Minibinder design against a DUF1844 domain-containing protein

The target was a DUF1844 domain-containing protein from Actinomycetota, possibly a single domain of it. Its site was a mostly helical surface mixing hydrophobic and polar side chains.

Target sequence: MSDEFEYDEDSPEMLSDEDLNALRQAPVDIVVCNHLYHMLQLATIHLADTPPRLAEAQLLIDAVGGVVDATGTRLGQPSELIREALTQIQLAFVRASSGQLPTA

Starting binder, 78 residues: SEELKEILRKVLRNPMKHEIKFIRVLQKLRDEGMTKEEAIRILDEVAEEVLRTSGMSPFAIEMNKDFALMNIEGILPN

This is the structural model for those sequences.
């Protein structure tokens, strides 16, 4: 338990040598997928706002989709969870945009 | 292990803040012989605990559990 902030956290911008080594050893497809997951989570936060922040969510959705399209199968098995989450968040976007503007 | 449970409690609440530490812990446990099946059982246990104790929605916990699962399956062996 780190209730004392024993990590001496200067800033997330400064990685320790241990952090750099962990990232160097980590499968790069996992690291890419982690960043994509964080973008999707941020998109859900924007979609949940009142009113929904559609432009911000759209940018994040497009960024994730672009990376997935460009990298193809190189993201490996972890990308299946990313693709499923992307689909669900695209559906949430449609629902949020329909509630904000009448569609017919 | 207690180290895995502790980091999973943090990850399930805030995956972005704890990602790098989570990777470090998984790599250490991989080197110590932990399997993904053992880690998944612990993840399920901790996710249920966090659901009971945190006030987070089941949807939010499931998303963060998927994040944890993705890393466990990518780093730990069978």
């Amino acid at each position: 338990m780190s209730d004392e902030f024993e990590y001496d956290e200067d800033s997330p911008e400064m990685l320790s040598d241990e952090d750099l080594n962990a990232l160097r050893q980590a499968p790069v497809d996992i690291v890419v997928c982690n960043h994509l997951y964080h973008m999707l989570q941020l998109a859900t936060i924007h979609l949940a706002d009142t009113p929904p922040r559609l432009a911000e969510a759209q940018l994040l959705i497009d960024a994730v989709g672009g990376v997935v399209d460009a990298t193809g199968t190189r993201l490996g098995q972890p990308s299946e969870l990313i693709r499923e989450a992307l689909t669900q968040i695209q559906l949430a976007f449609v629902r949020a945009s329909s509630g904000q503007l009448p569609t017919a | 292990s207690e180290e895995l449970k502790e980091i999973l409690r943090k990850v399930l609440r805030n995956p972005m803040k704890h990602e790098i530490k989570f990777i470090r812990v998984l790599q250490k446990l991989r080197d110590e012989g932990m399997t993904k099946e053992e880690a998944i059982r612990i993840l399920d246990e901790v996710a249920e605990e966090v659901l009971r104790t945190s006030g987070m929605s089941p949807f939010a916990i499931e998303m963060n559990k998927d994040f944890a699962l993705m890393n466990i399956e990518g780093i730990l062996p069978n």

The site spanned target P27 to A48 and P78 to I89, faced by binder helices 2 and 4. Each round made swaps in the binder and was compared with the running best, initially the starting design. All structures and binding effects here were predicted by computation, and none was measured.

1. M16T+M63Y. Binder M16 had rested on target H38, while M63 lay against target Y37 and T44, with a backbone hydrogen bond to Y37. Predicted binding was weaker. The variant could not be placed reliably, so it was unclear whether the short threonine or the bulky tyrosine mattered more.

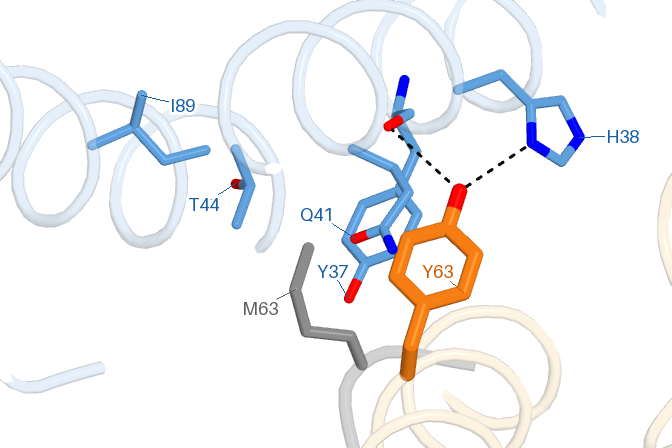
M63Y near target Y37, Q41 and T44, with the old side chain gray, the new one orange and target residues blue. These views use one predicted model apiece and draw its polar contacts as dashes; only those that persist from model to model count as bonds in the text.

2. R24K+Q27R. Binder R24 had formed a salt bridge with target D19 and touched E18 and A22; binder Q27 hydrogen-bonded to the target A22 backbone. Computed binding went down. No dependable pose emerged, though lysine and arginine may have fitted those polar contacts less well.

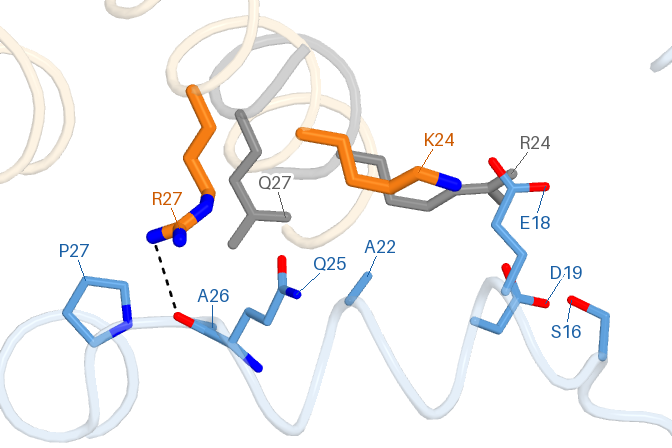
R24K+Q27R near target E18, D19 and A22.

3. A60R+I75Y. Binder A60 had no lasting contact, and I75 only grazed target P27. Predicted binding was stronger, and this became the running best. R60 hydrogen-bonded to target T44, and Y75 lay against target A26, P27 and I30. The larger side chains probably reached unused surface at both ends of helix 4.

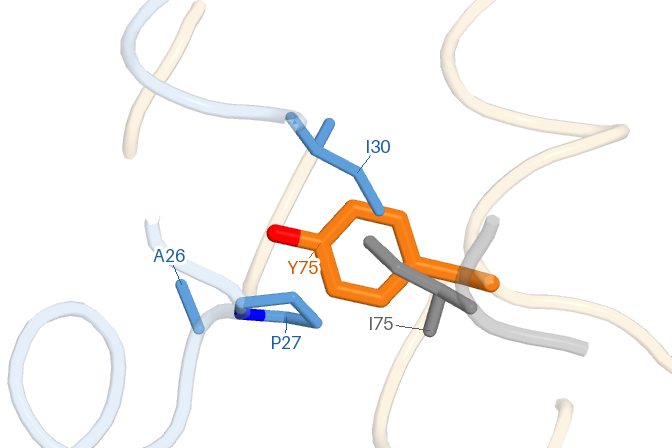
I75Y near target A26, P27 and I30.

4. R24K+M70F. Binder R24 had paired with target D19, and M70 nestled among target C33, N34, Y37, P78, L81 and I82. The pair was computed to be strongly unfavorable. K24 held no contact, F70 lost target N34, and binder N64 lost its hydrogen bond to target Q41. The missing salt bridge or the rigid ring could have been responsible.

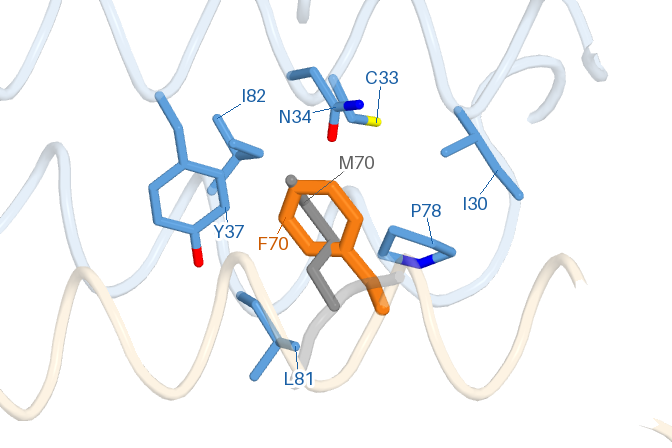
M70F near target C33, Y37, P78 and L81.

5. I20L+M70A. Binder I20 had touched target D19 and L23, and M70 filled the hollow between target Y37 and P78. Computed binding fell sharply. L20 kept the same partners, but A70 reached only target P78, suggesting that alanine left too much space empty.

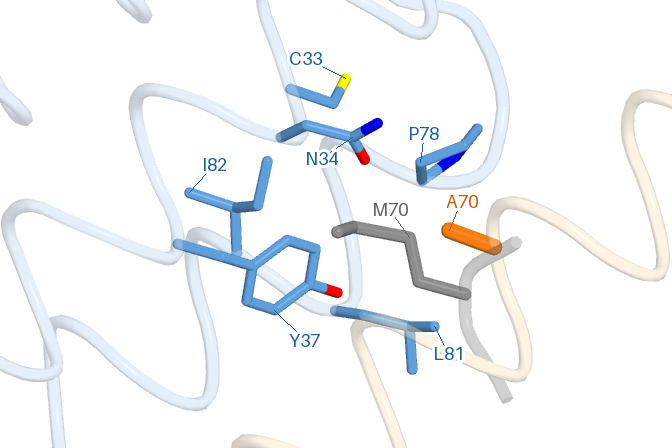
M70A near target C33, Y37, P78 and L81.

6. F59Y+E73Q. Binder F59 had leaned on target T44, and E73 brushed target L81. Predicted binding was about the same, and the running best stood. Both new residues kept those contacts, so the added hydroxyl and lost charge apparently mattered little.

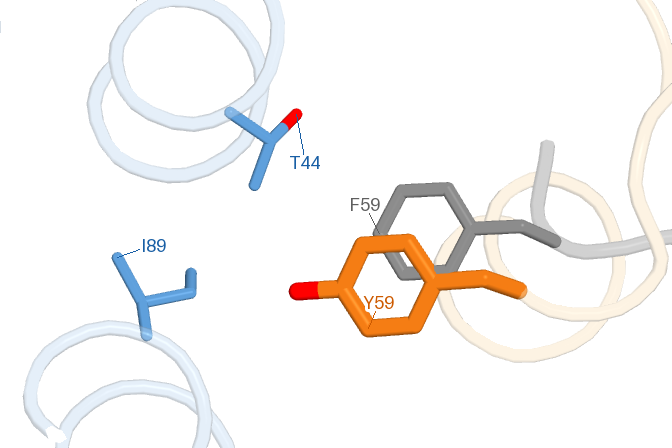
F59Y near target T44 and I89.

7. F59S+N71S. Binder F59 had touched target T44, and N71 hydrogen-bonded to target N34. The swaps were computed to be unfavorable. S71 kept its bond, but S59 lost contact, and binder E19 shifted from target N34 and H38 to H35. Losing the ring's packing and rearranging those bonds may both have cost something.

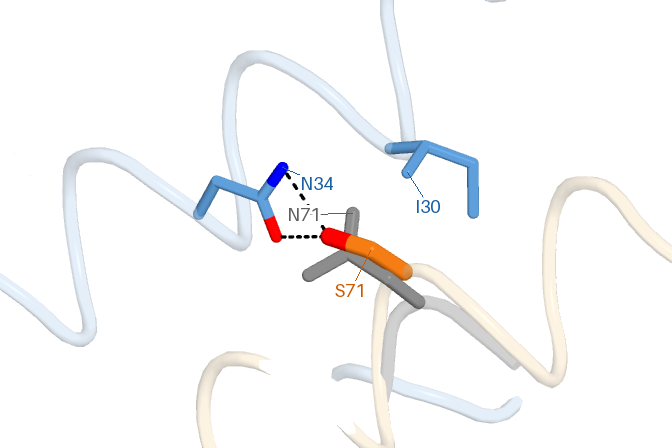
N71S near target I30 and N34.

8. F67H+M70V. Binder F67 had sat against target N34, Y37 and H38, beside M70 in its hollow. Computed binding went up, giving a new running best. H67 hydrogen-bonded to target N34 while staying on Y37, and V70 touched just target C33 and P78. Binder P15, M16 and F59 gained target Q41, L42 and A85 respectively, while some helix 2 contacts with target A22 and L23 disappeared. The smaller pair may have let the binder settle differently, though neither swap was tested alone.

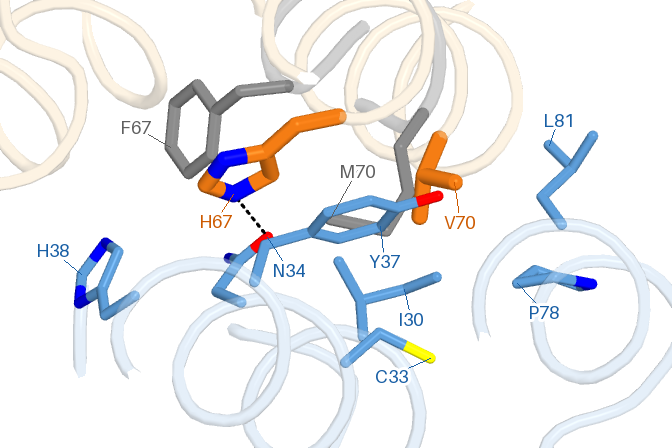
F67H+M70V near target C33, N34, Y37 and P78.

9. F59H+D66F. Binder F59 by now covered target A85, Q88 and I89, and D66 touched target L81. Predicted binding was much weaker. Without a trustworthy pose, a more polar ring at 59 and crowding at 66 were only possible explanations.

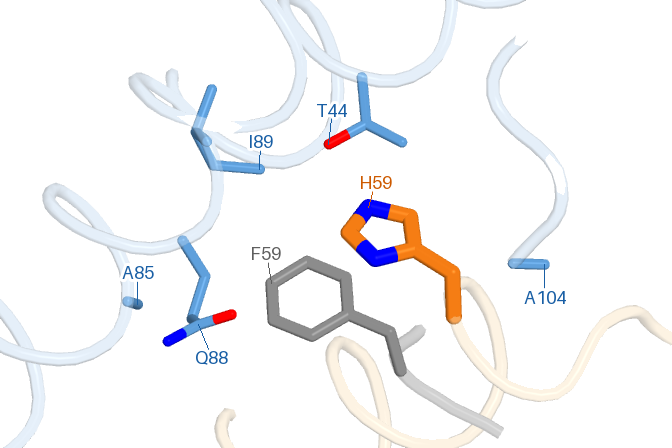
F59H near target A85, Q88 and I89.

10. I20P+A47Y. Binder I20 had touched target D19, while A47, in helix 3, had no regular partner. The pair was computed to be favorable and was carried forward. Neither new residue held a contact, and binder R24 lost its salt bridge to target D19. Proline may have reshaped helix 2, but the contacts did not explain the gain.

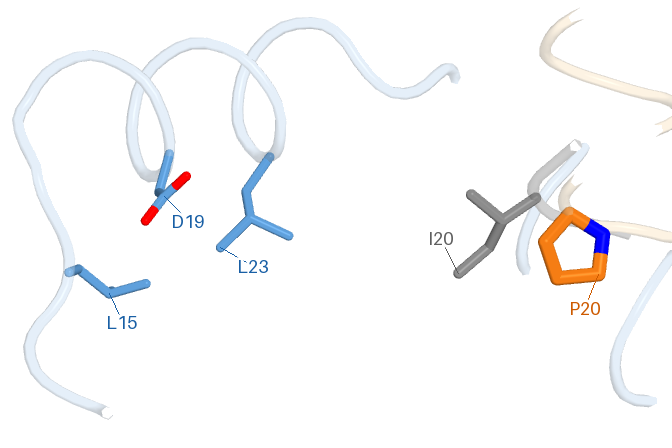
I20P near target L15, D19 and L23.

11. E19F+F59K. Binder E19 had hydrogen-bonded to target N34 and H38, and F59 covered target A85, Q88 and I89. Computed binding dropped steeply. F19 lay against the same partners but could not hydrogen-bond, and K59 merely skimmed target Q88. The swaps had probably sacrificed both a polar anchor and a hydrophobic one.

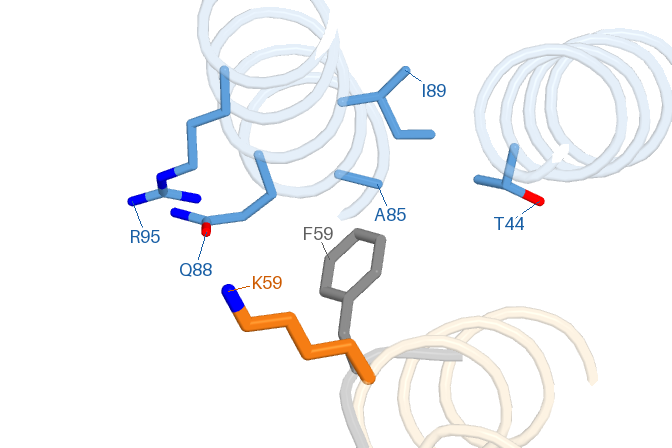
F59K near target A85, Q88 and I89.

12. H67S+V70L. Binder H67 had hydrogen-bonded to target N34 and rested on Y37; V70 touched target P78. Predicted binding came out far weaker. L70 reached more surface, adding target I30, C33 and Y37, but neither S67 nor binder E19 bonded to target N34. Extra packing apparently could not make up for those bonds.

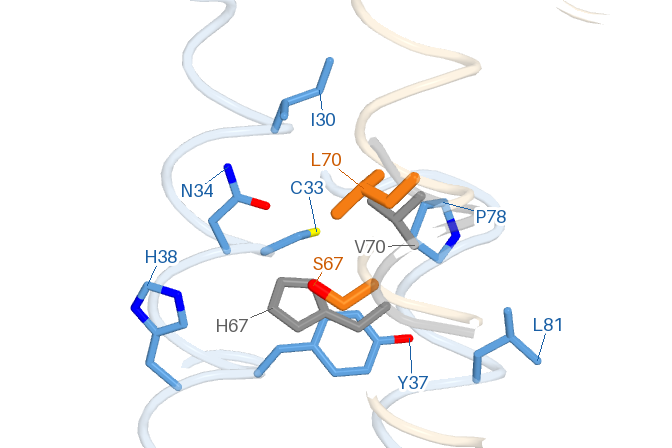
H67S+V70L near target C33, N34, Y37 and P78.

13. N14P+E19K. Binder N14, in a loop, had grazed target Q41, and E19 bonded to target N34 and H38. This proved strongly unfavorable in the computation. Both new residues were out of contact, and binder P15 and M16 lost target Q41 and L42. Lysine could not accept hydrogen bonds as glutamate did, and proline may have displaced the start of helix 2.

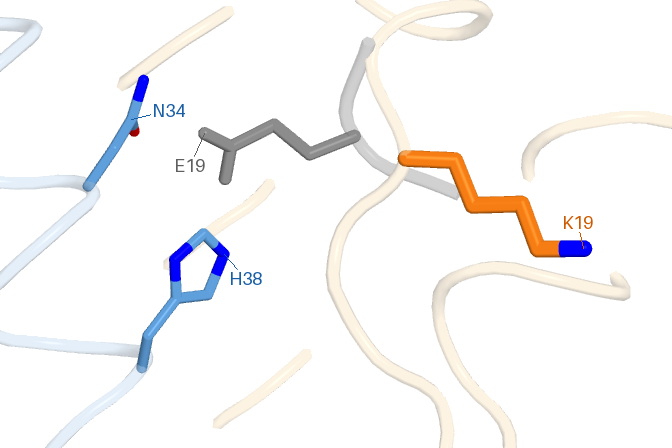
E19K near target N34 and H38.

14. E19L+F59Y. Binder E19 had bridged target N34 and H38, and F59 lay on target A85, Q88 and I89. Computed binding went down. L19 only touched target N34, whereas Y59 stayed on target Q88 and I89 and hydrogen-bonded to the A85 backbone. Since tyrosine had been tolerated in round 6, albeit with different contacts, losing glutamate was the likelier cause.

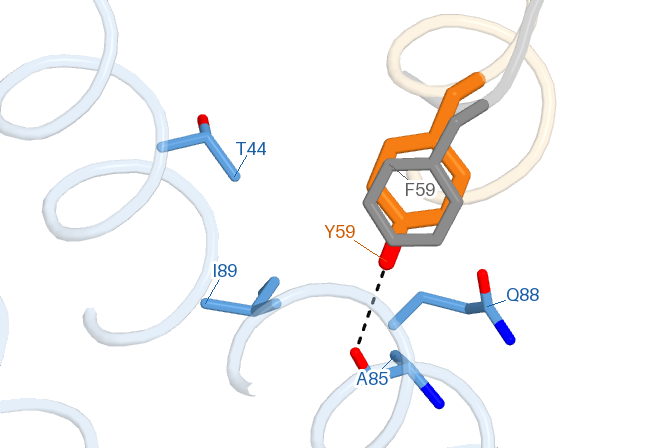
F59Y near target A85, Q88 and I89.

15. R60F+D66S. Binder R60 had hydrogen-bonded to the side chain and backbone of target T44, and D66 touched target L81. Predicted binding weakened greatly. F60 merely rested on target T44, S66 bonded to target Y37, and binder F59 and M63 lost target A85. The new bond seemingly did not offset these losses.

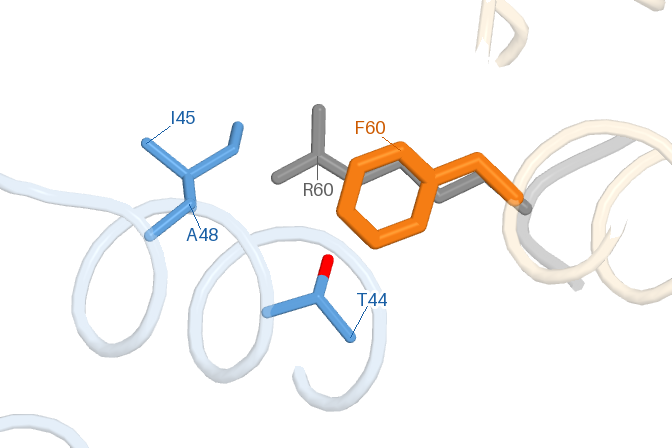
R60F near target T44, I45 and A48.

16. N14V+N71R. Binder N14 had lightly touched target Q41, and N71 hydrogen-bonded to target N34. The combination was computed to be highly unfavorable. No reliable complex was obtained; arginine may have been too long for a place that asparagine and serine had both fitted.

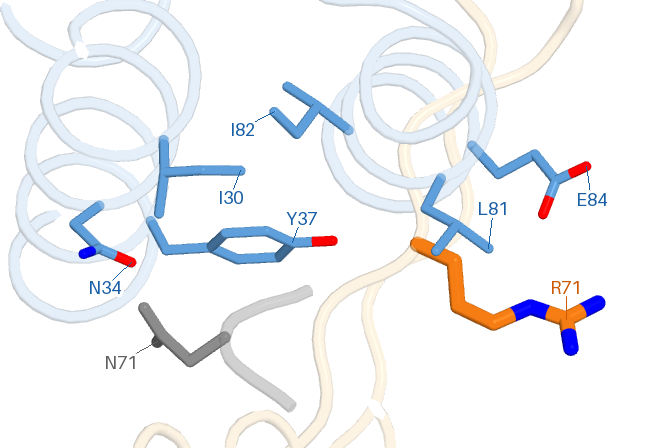
N71R, laid onto the earlier design's pose, near target I30, N34 and Y37.

17. F59S+V70W. Binder F59 had covered target A85, Q88 and I89, and V70 sat against target P78. Computed binding went far down. The pose was uncertain, but serine plausibly uncovered the first patch while tryptophan crowded the second.

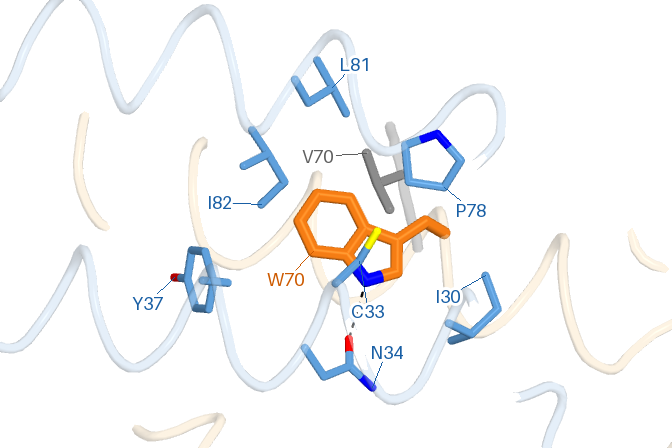
V70W near target C33, Y37, P78 and L81.

The overall best came from round 10 and carried I20P+A47Y+A60R+F67H+M70V+I75Y. Its predicted binding was much stronger than that of the start, with a confidently modelled interface.

Final binder: SEELKEILRKVLRNPMKHEPKFIRVLQKLRDEGMTKEEAIRILDEVYEEVLRTSGMSPFRIEMNKDHALVNIEGYLPN

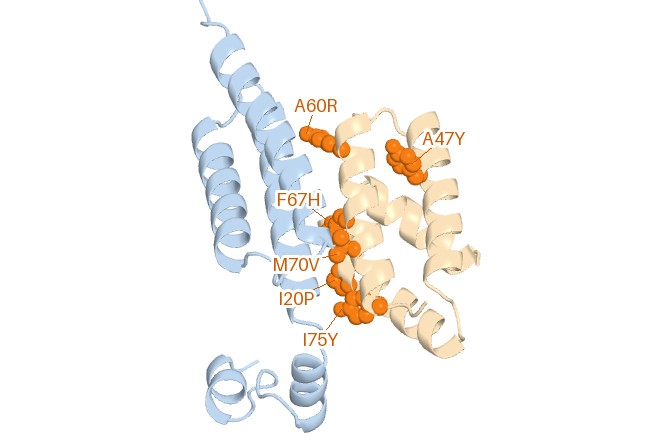
The final complex, with the target pale blue, the binder pale orange and side chains that differ from the start as orange spheres.

Because swaps came in pairs, preferences at single positions remained inferences. The predictions favored hydrogen-bonding partners around target N34: glutamate at binder 19, which also reached target H38, histidine at 67 and asparagine at 71. They also favored arginine at binder 60, bonded to target T44.

Around those bonds, the favored packing placed phenylalanine at binder 59 on target A85, Q88 and I89, methionine at 63 on target Y37 and L40, and tyrosine at 75 on target P27. Binder P15 and M16 covered target Q41, L42 and H38, and D66 touched target L81. At binder 70, compact valine alongside H67 did best, while variants with alanine, leucine or an aromatic ring fared poorly.

The predictions argued against hydrophobic or positive residues at binder 19, small or charged ones at 59, and bulk at 71. Above all, they favored keeping the hydrogen bonds to target N34, H38 and T44 over trading them for more hydrophobic contact.